# Side-chain requirements for a minibinder against PhnG

The site considered here on PhnG, a subunit of alpha-D-ribose 1-methylphosphonate 5-triphosphate synthase, poses a problem of mixed chemistry. Its strands and helices present small aliphatic side chains among many charged ones, chiefly arginines, so a binder must cover the nonpolar patches while leaving the charges paired or solvated.

Target sequence: MISADRKDAASQTASGRKRAADLLARAERSELSAVWDALPEKPTAHPVRGPETGLVMVRGRIGGGGAPFNLGEVTVTRATVRLESGSIGHAQALGTDREKARLAAIFDALWQEEATRDFVEQALLSPIAERIAAADRRKADETAATRVDFFTMVRGDN

Starting sequence of the 83-residue binder: GETVTFVLDLPDGDESDTYTFTLDDAENIFVDVFAERKGDKVTVEVLFWRIDDDGQLYLADYQELTVEIPEDEDKVKIEVTLN

Predicted structure:
């Protein structure tokens, strides 16, 4: 039954990697820099790719059923690094901040290493997740107030 | 899901390369591929990135695979299915 155990572990790691990458893609430069500067021993990282800026196409739909159309292009910055340990990290980030993408890729690689994963989670990923959750709560409160006003006007016509 | 095919050119020895491309007909998905050859084995990482309706970037899927390649072959065909 060795295959079954290996399968379960690989699935959990892939899910955790996805969450970590999602949070790193939303990191602010200051969050990444603060944790980096606080590291007592900074890993050596070699570039494999970039950091480099590129464009990606964004498509959307008008109404509920129209054909998609181009909304425009969005600027992303991407990086791939190799740590001296051999681990490979990847990052994508909106905008043009090359150092942000580089640091995000380094923390992606560190997250994959068992020795540093918990540190990355606690020092970087959890604070990012809390910031995003707080922002989402504020947006939901504002939307709920707006939705109530709009809902009242629309229902009043019926 | 959609199947994506890559042809990688990785000569003998320890080599790595990266690719990024946008999937046709895939709404706001682009793919990063990292491949590394060590001898007769190639390790491939495939990252599927999306931009949601709010303009937020996220990793939609991640796949890792290892393929064997004959020592006299420089090219490997990789096929992955987007979930």
């Amino acid at each position: 039954m060795i295959s079954a155990d290996r399968k379960d572990a690989a699935s959990q790691t892939a899910s955790g990697r996805k969450r970590a990458a999602d949070l790193l893609a939303r990191a602010e430069r200051s969050e990444l820099s603060a944790v980096w500067d606080a590291l007592p021993e900074k890993p050596t990282a070699h570039p494999v790719r970039g950091p480099e800026t590129g464009l990606v196409m964004v498509r959307g739909r008008i109404g509920g059923g129209g054909a998609p159309f181009n909304l425009g292009e969005v600027t992303v910055t991407r990086a791939t690094v190799r740590l001296e340990s051999g681990s490979i990290g990847h990052a994508q980030a909106l905008g043009t901040d090359r150092e942000k993408a580089r640091l995000a890729a380094i923390f992606d690689a560190l997250w994959q290493e068992e020795a540093t994963r918990d540190f990355v989670e606690q020092a970087l990923l959890s604070p990012i997740a809390e910031r995003i959750a707080a922002a989402d709560r504020r947006k939901a409160d504002e939307t709920a107030a707006t939705r109530v006003d709009f809902f009242t006007m629309v229902r009043g016509d019926n | 899901g959609e199947t994506v095919t890559f042809v990688l050119d990785l000569p003998d020895g320890d080599e790595s390369d990266t690719y990024t491309f946008t999937l046709d007909d895939a709404e706001n998905i682009f793919v990063d591929v990292f491949a590394e050859r060590k001898g007769d084995k190639v390790t491939v990482e495939v990252l599927f990135w999306r931009i949601d309706d709010d303009g937020q970037l996220y990793l939609a899927d991640y796949q890792e695979l290892t393929v064997e390649i004959p020592e006299d072959e420089d090219k490997v065909k990789i096929e992955v299915t987007l979930n």

Every structure and binding effect described was predicted by computation, and none was measured. Each step was made in, and compared with, the parent sequence, meaning the best design up to that point.

## 1. Asp32Ser/Phe34Gln

On the binder's third strand, Asp32 formed a salt bridge with target Arg49 and a hydrogen bond to Gln92, while Phe34 covered target Val48, Ile88 and His90. The predicted effect was strongly negative. No reliable binding mode emerged, perhaps because a charge pair and an aromatic contact were removed together.

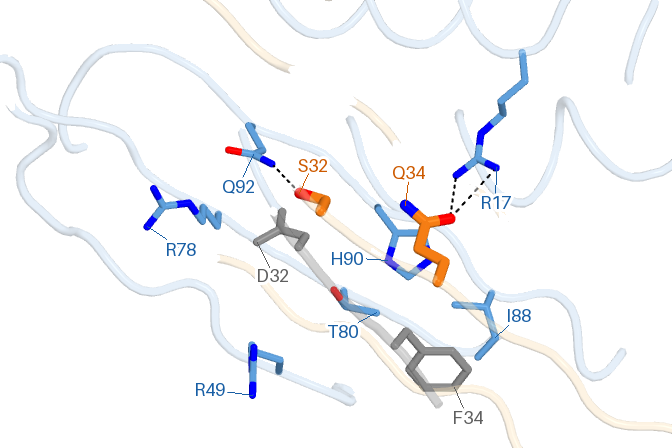
Asp32Ser/Phe34Gln, with old side chains in gray, new ones in orange, and target residues including Arg49, Ile88, His90 and Gln92 in blue. Dashes in these pictures mark polar contacts in a single prediction; the description keeps to bonds found in a majority of the models.

## 2. Tyr62Phe

Tyr62, on the binder's fifth strand, lay against target Ala14 and Arg17, hydrogen-bonding to the latter. Removing its hydroxyl had a neutral predicted effect. Phenylalanine still met Arg17, suggesting that the hydrogen bond contributed little.

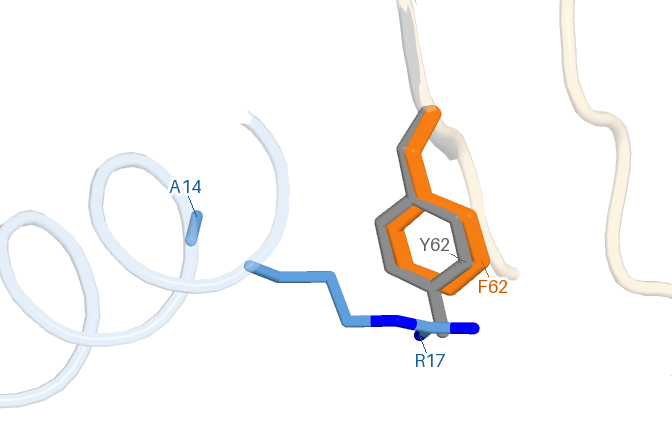
Tyr62Phe beside target Ala14 and Arg17.

## 3. Tyr58Arg

On the same strand, Tyr58 only grazed target Asp22. The predicted effect was positive, and the change entered the parent sequence. Arginine contacted target Asp22 and Arg26, forming a salt bridge with the aspartate that probably outweighed the nearby like charge. Contacts also appeared with the target's N-terminus.

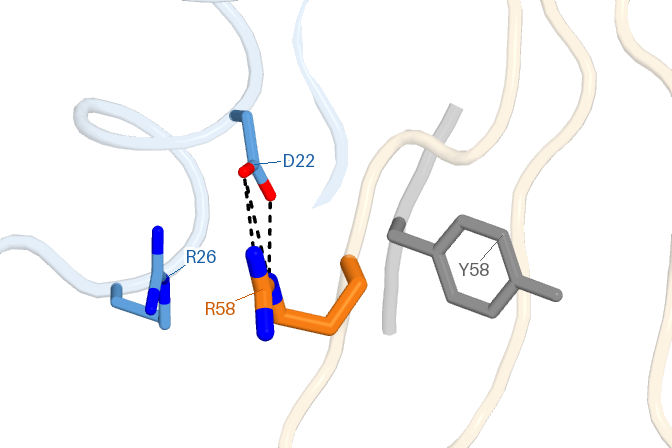
Tyr58Arg with target Asp22 and Arg26.

## 4. Phe30Tyr

Binder Phe30, in the third strand, rested on target Val56 and Gln92. This step was predicted to be neutral. Tyrosine retained only the Val56 contact, and its hydroxyl found no evident partner.

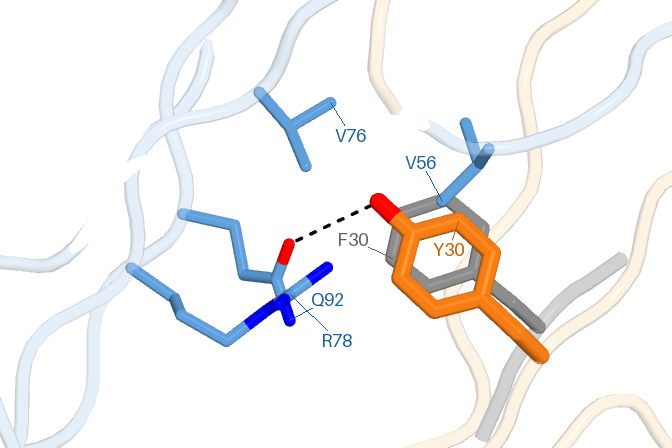
Phe30Tyr among target Val56, Val76, Arg78 and Gln92.

## 5. Glu45Asp

From the binder's fourth strand, Glu45 made a salt bridge with target Arg17 and a hydrogen bond to His90. Shortening it had a negligible predicted effect. Aspartate kept both interactions, so either acid apparently had enough reach.

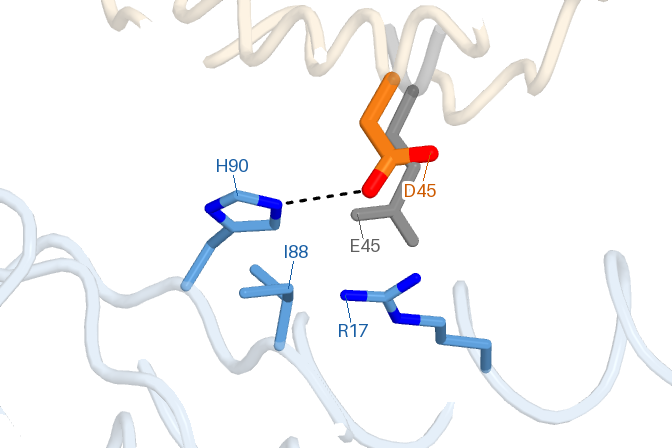
Glu45Asp near target Arg17, Ile88 and His90.

## 6. Leu59Ala/Glu73Gln

Binder Leu59, in the fifth strand, touched target Lys18 and Asp22, and the binder's loop residue Glu73 engaged target Met1 and Ile2. Together the changes were neutral in the prediction. Gln73 had no stable partner, but Ala59 touched target Ala21 and Asp22 and preserved a backbone hydrogen bond to Asp22, which may explain the tolerance.

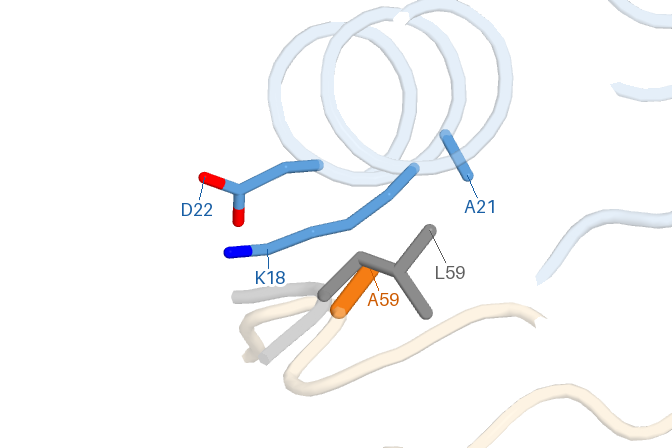
Leu59Ala against target Lys18, Ala21 and Asp22.

## 7. Pro70Val/Glu79Asp

Pro70, in a binder loop, touched target Ile2, while Glu79, in the sixth strand, paired through its backbone with target Ala4 and Arg6. The predicted effect was neutral. Neither replacement held a steady contact, implying that the target's N-terminus offered little anchorage.

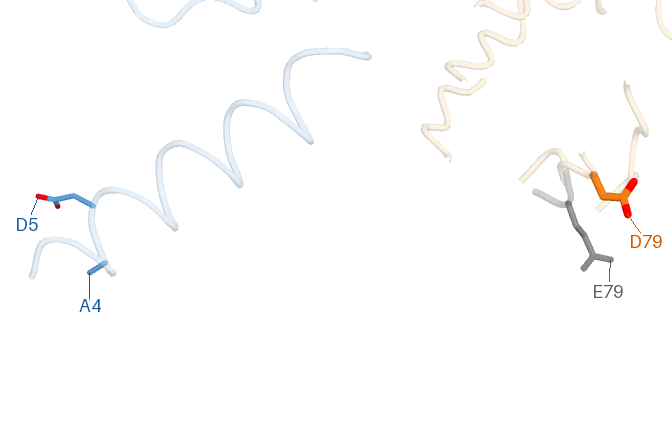
Glu79Asp with target Ala4 and Asp5.

## 8. Thr20Ser/Phe34Tyr

Thr20, on the binder's second strand, hydrogen-bonded to target Arg49, and binder Phe34 lay on target Ile88 and His90. The pair had a positive predicted effect and was carried forward. Ser20 bonded to both target Arg49 and Arg78, while Tyr34 covered target Val48, Ile88 and His90 and hydrogen-bonded to Arg82. Either new bond to arginine could have helped, since neither change was tested alone.

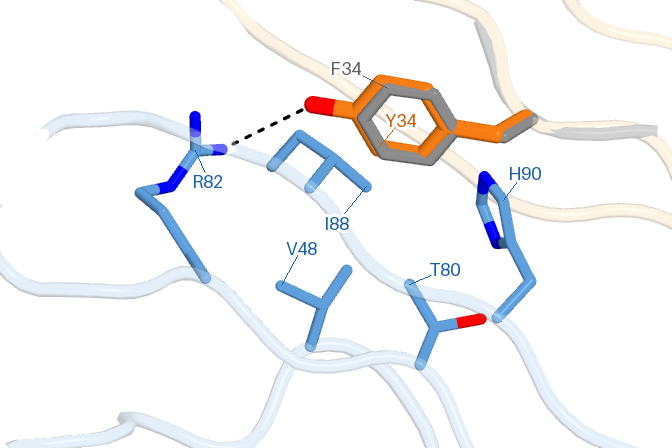
Phe34Tyr amid target Val48, Arg82, Ile88 and His90.

## 9. Asp61Pro

Binder Asp61, in the fifth strand, made only marginal contact with target Lys18. Proline's predicted effect was strongly negative, and the complex could not be modelled with confidence. Lacking an amide hydrogen and restricting the backbone, proline probably disrupted the strand.

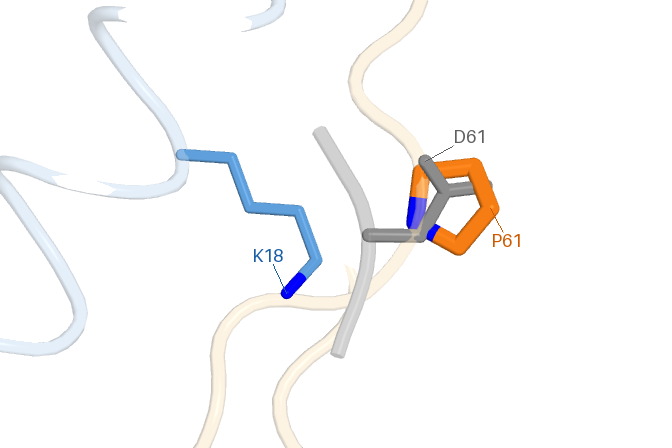
Asp61Pro next to target Lys18.

## 10. Leu57Phe

Leu57, also in the binder's fifth strand, sat among target Ala25, Gln92, Ala93 and Leu94. Enlarging it produced a large negative predicted effect. The ring exchanged Ala25 for target Val76 and kept the other neighbors, suggesting a poorer fit despite continued contact.

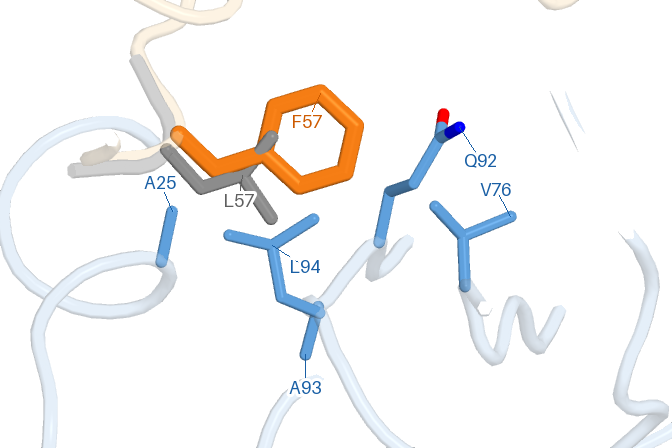
Leu57Phe among target Ala25, Val76, Gln92, Ala93 and Leu94.

## 11. Tyr34Val/Arg58Gly

Binder Tyr34 spanned target Val48, Arg82, Ile88 and His90, and binder Arg58 paired with target Asp22. The predicted effect was negative. Val34 retained only His90, Gly58 scarcely reached Asp22, and the binder shifted on the target, plausibly because both points of attachment were reduced.

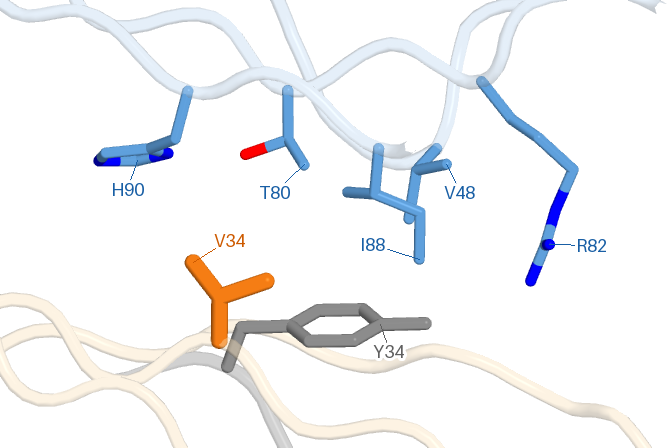
Tyr34Val with target Val48, Arg82, Ile88 and His90.

## 12. Asp54Trp/Arg58Tyr

The binder's loop residue Asp54 formed a salt bridge with target Lys139, as Arg58 did with target Asp22. A strongly negative effect was predicted. Tryptophan found no lasting contact and tyrosine merely brushed Asp22, so the loss of both charge pairs was the likely cause.

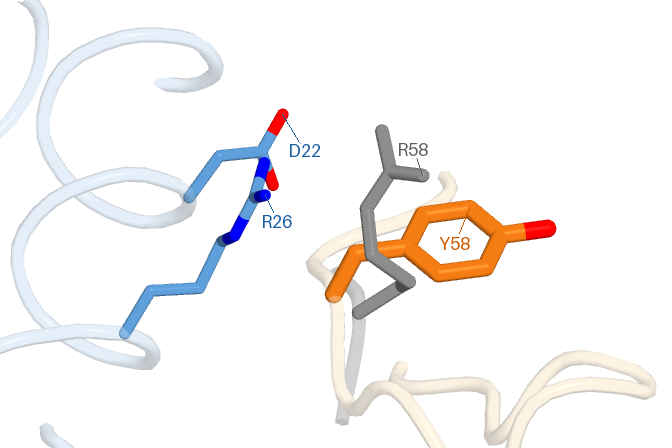
Arg58Tyr beside target Asp22 and Arg26.

## 13. Ser16Glu

Ser16, on the binder's second strand, lay just within reach of target Arg82. The change proved neutral in prediction. Glutamate did form a salt bridge with Arg82, but the cost of desolvating and ordering it may have offset the gain.

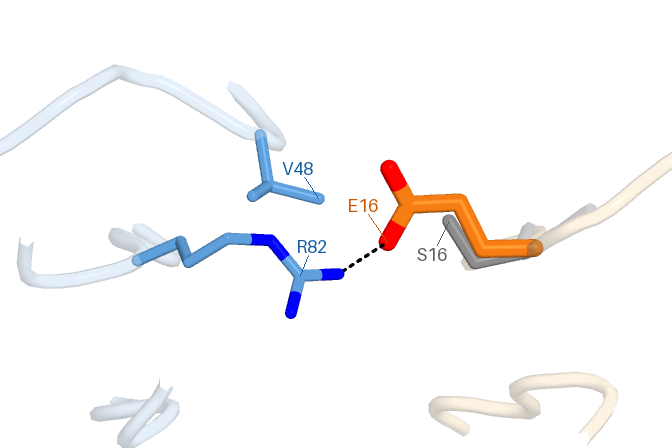
Ser16Glu near target Val48 and Arg82.

## 14. Tyr34Leu/Leu57Val

Binder Tyr34 covered the patch around target Ile88 and bonded to Arg82, while binder Leu57 linked target Ala25 with Gln92, Ala93 and Leu94. The predicted effect was sharply negative. Leu34 kept only target Ile88 and His90, and Val57 only Ala25 and Leu94. The smaller side chains probably underfilled one or both patches.

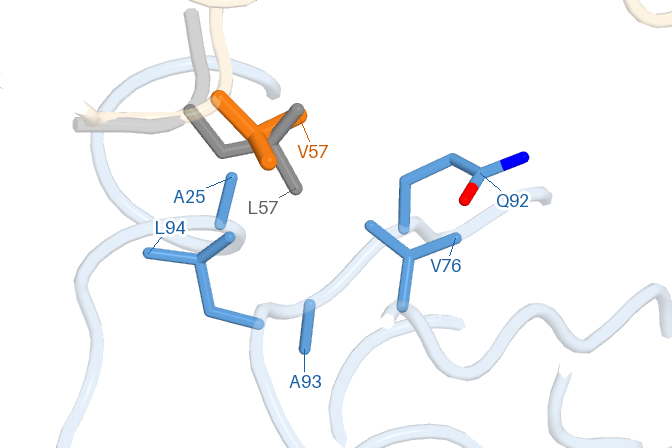
Leu57Val with target Ala25, Gln92, Ala93 and Leu94.

## 15. Asn28Leu/Asp54Glu

In the binder's loops, Asn28 touched target Val58 and hydrogen-bonded to the Arg59 backbone, and Asp54 paired with target Lys139. For this pair the predicted effect was negative. Leu28 moved to target Val56 and Met57 without the hydrogen bond, while Glu54 kept its salt bridge but approached target Asp136. The lost bond, the repulsion or both could have been responsible.

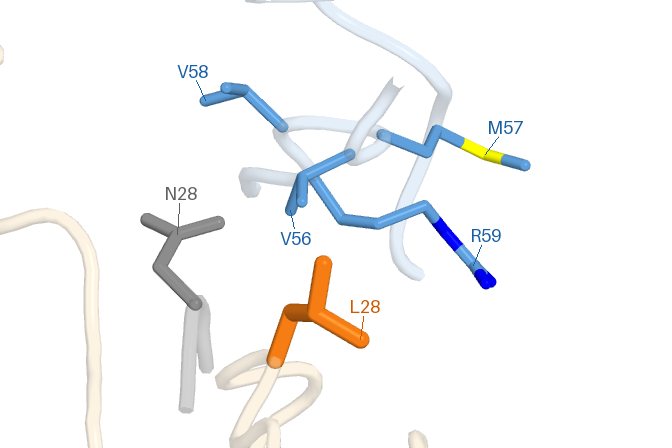
Asn28Leu alongside target Val56, Met57, Val58 and Arg59.

## 16. Phe30Val/Leu47Gln

Binder Phe30 contacted target Val56 and Gln92, and Leu47, in the binder's fourth strand, touched target His90. Their replacement had a strongly negative predicted effect. Val30 kept only Val56, and although Gln47 still met His90, the binder shifted and lost its salt bridge to target Asp22. Reduced nonpolar bulk may have unseated the sheet.

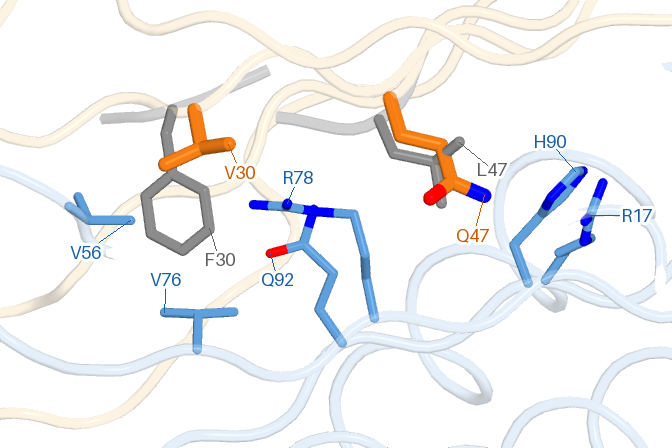
Phe30Val/Leu47Gln facing target Val56, His90 and Gln92.

## 17. Trp49Phe/Arg58Tyr

Trp49, on the binder's fourth strand, lay over target Ala91 and Gln92, while binder Arg58 bridged to target Asp22. The effect was predicted to be strongly negative. Phe49 reached only Gln92, and Tyr58 hardly met Asp22. The smaller ring may have compounded the loss of the salt bridge.

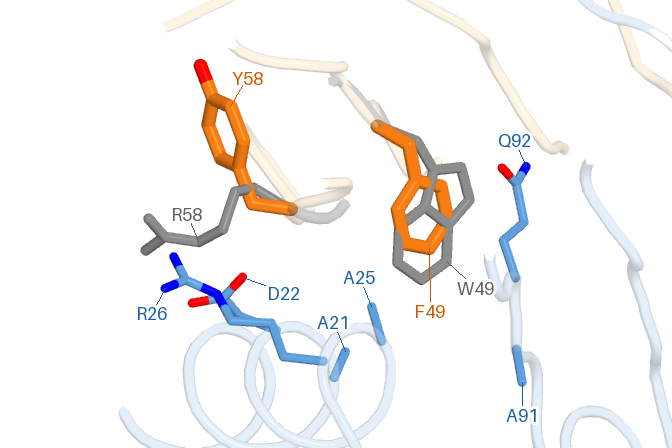
Trp49Phe/Arg58Tyr with target Asp22, Arg26, Ala91 and Gln92.

## 18. Phe30Glu/Arg58Met

In the parent sequence, Phe30 covered target Val56 and Gln92, and Arg58 lay against target Asp22 and Arg26. The prediction gave a large negative effect. Glu30 kept Val56 and gained a salt bridge with target Arg78, whereas Met58 only skimmed Asp22. The new charge pair apparently could not replace both the ring and the old pair.

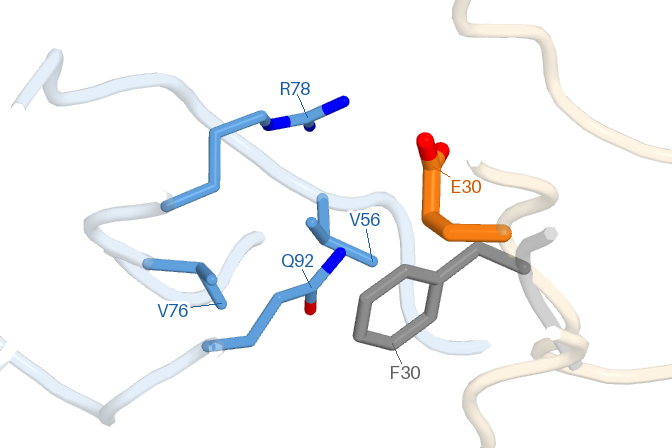
Phe30Glu among target Val56, Val76, Arg78 and Gln92.

## The resulting design and the demands of the site

The best design arose at step 8 and carried Thr20Ser/Phe34Tyr/Tyr58Arg. Its predicted binding was far better than that of the starting sequence, and its interface was modelled with confidence.

Final sequence: GETVTFVLDLPDGDESDTYSFTLDDAENIFVDVYAERKGDKVTVEVLFWRIDDDGQLRLADYQELTVEIPEDEDKVKIEVTLN

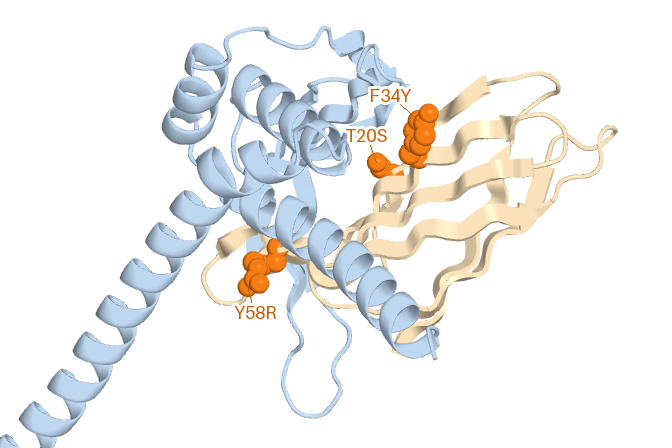
The final complex, with the target pale blue, the binder pale orange, and side chains that differ from the start as orange spheres.

The predictions favored a binder sheet with closely fitted nonpolar side chains. Leucine suited position 57, between target Ala25 and Leu94, where phenylalanine did not. Aromatic residues appeared preferable at binder positions 30, 34 and 49, over target Val56, Ile88 and Gln92 respectively, as did leucine at 47, although that evidence came from combined changes.

Around this core, the predictions favored arginine at binder position 58, opposite target Asp22, and the Ser20/Tyr34 pair, whose hydroxyls could meet target arginines. Binder Asn28 and Asp54 seemed worth retaining, while position 45 accepted either acid and position 62 either tyrosine or phenylalanine. The predictions argued against proline at position 61 and against shrinking the core side chains, and gave little reason to pursue the target's N-terminus or an extra salt bridge from position 16.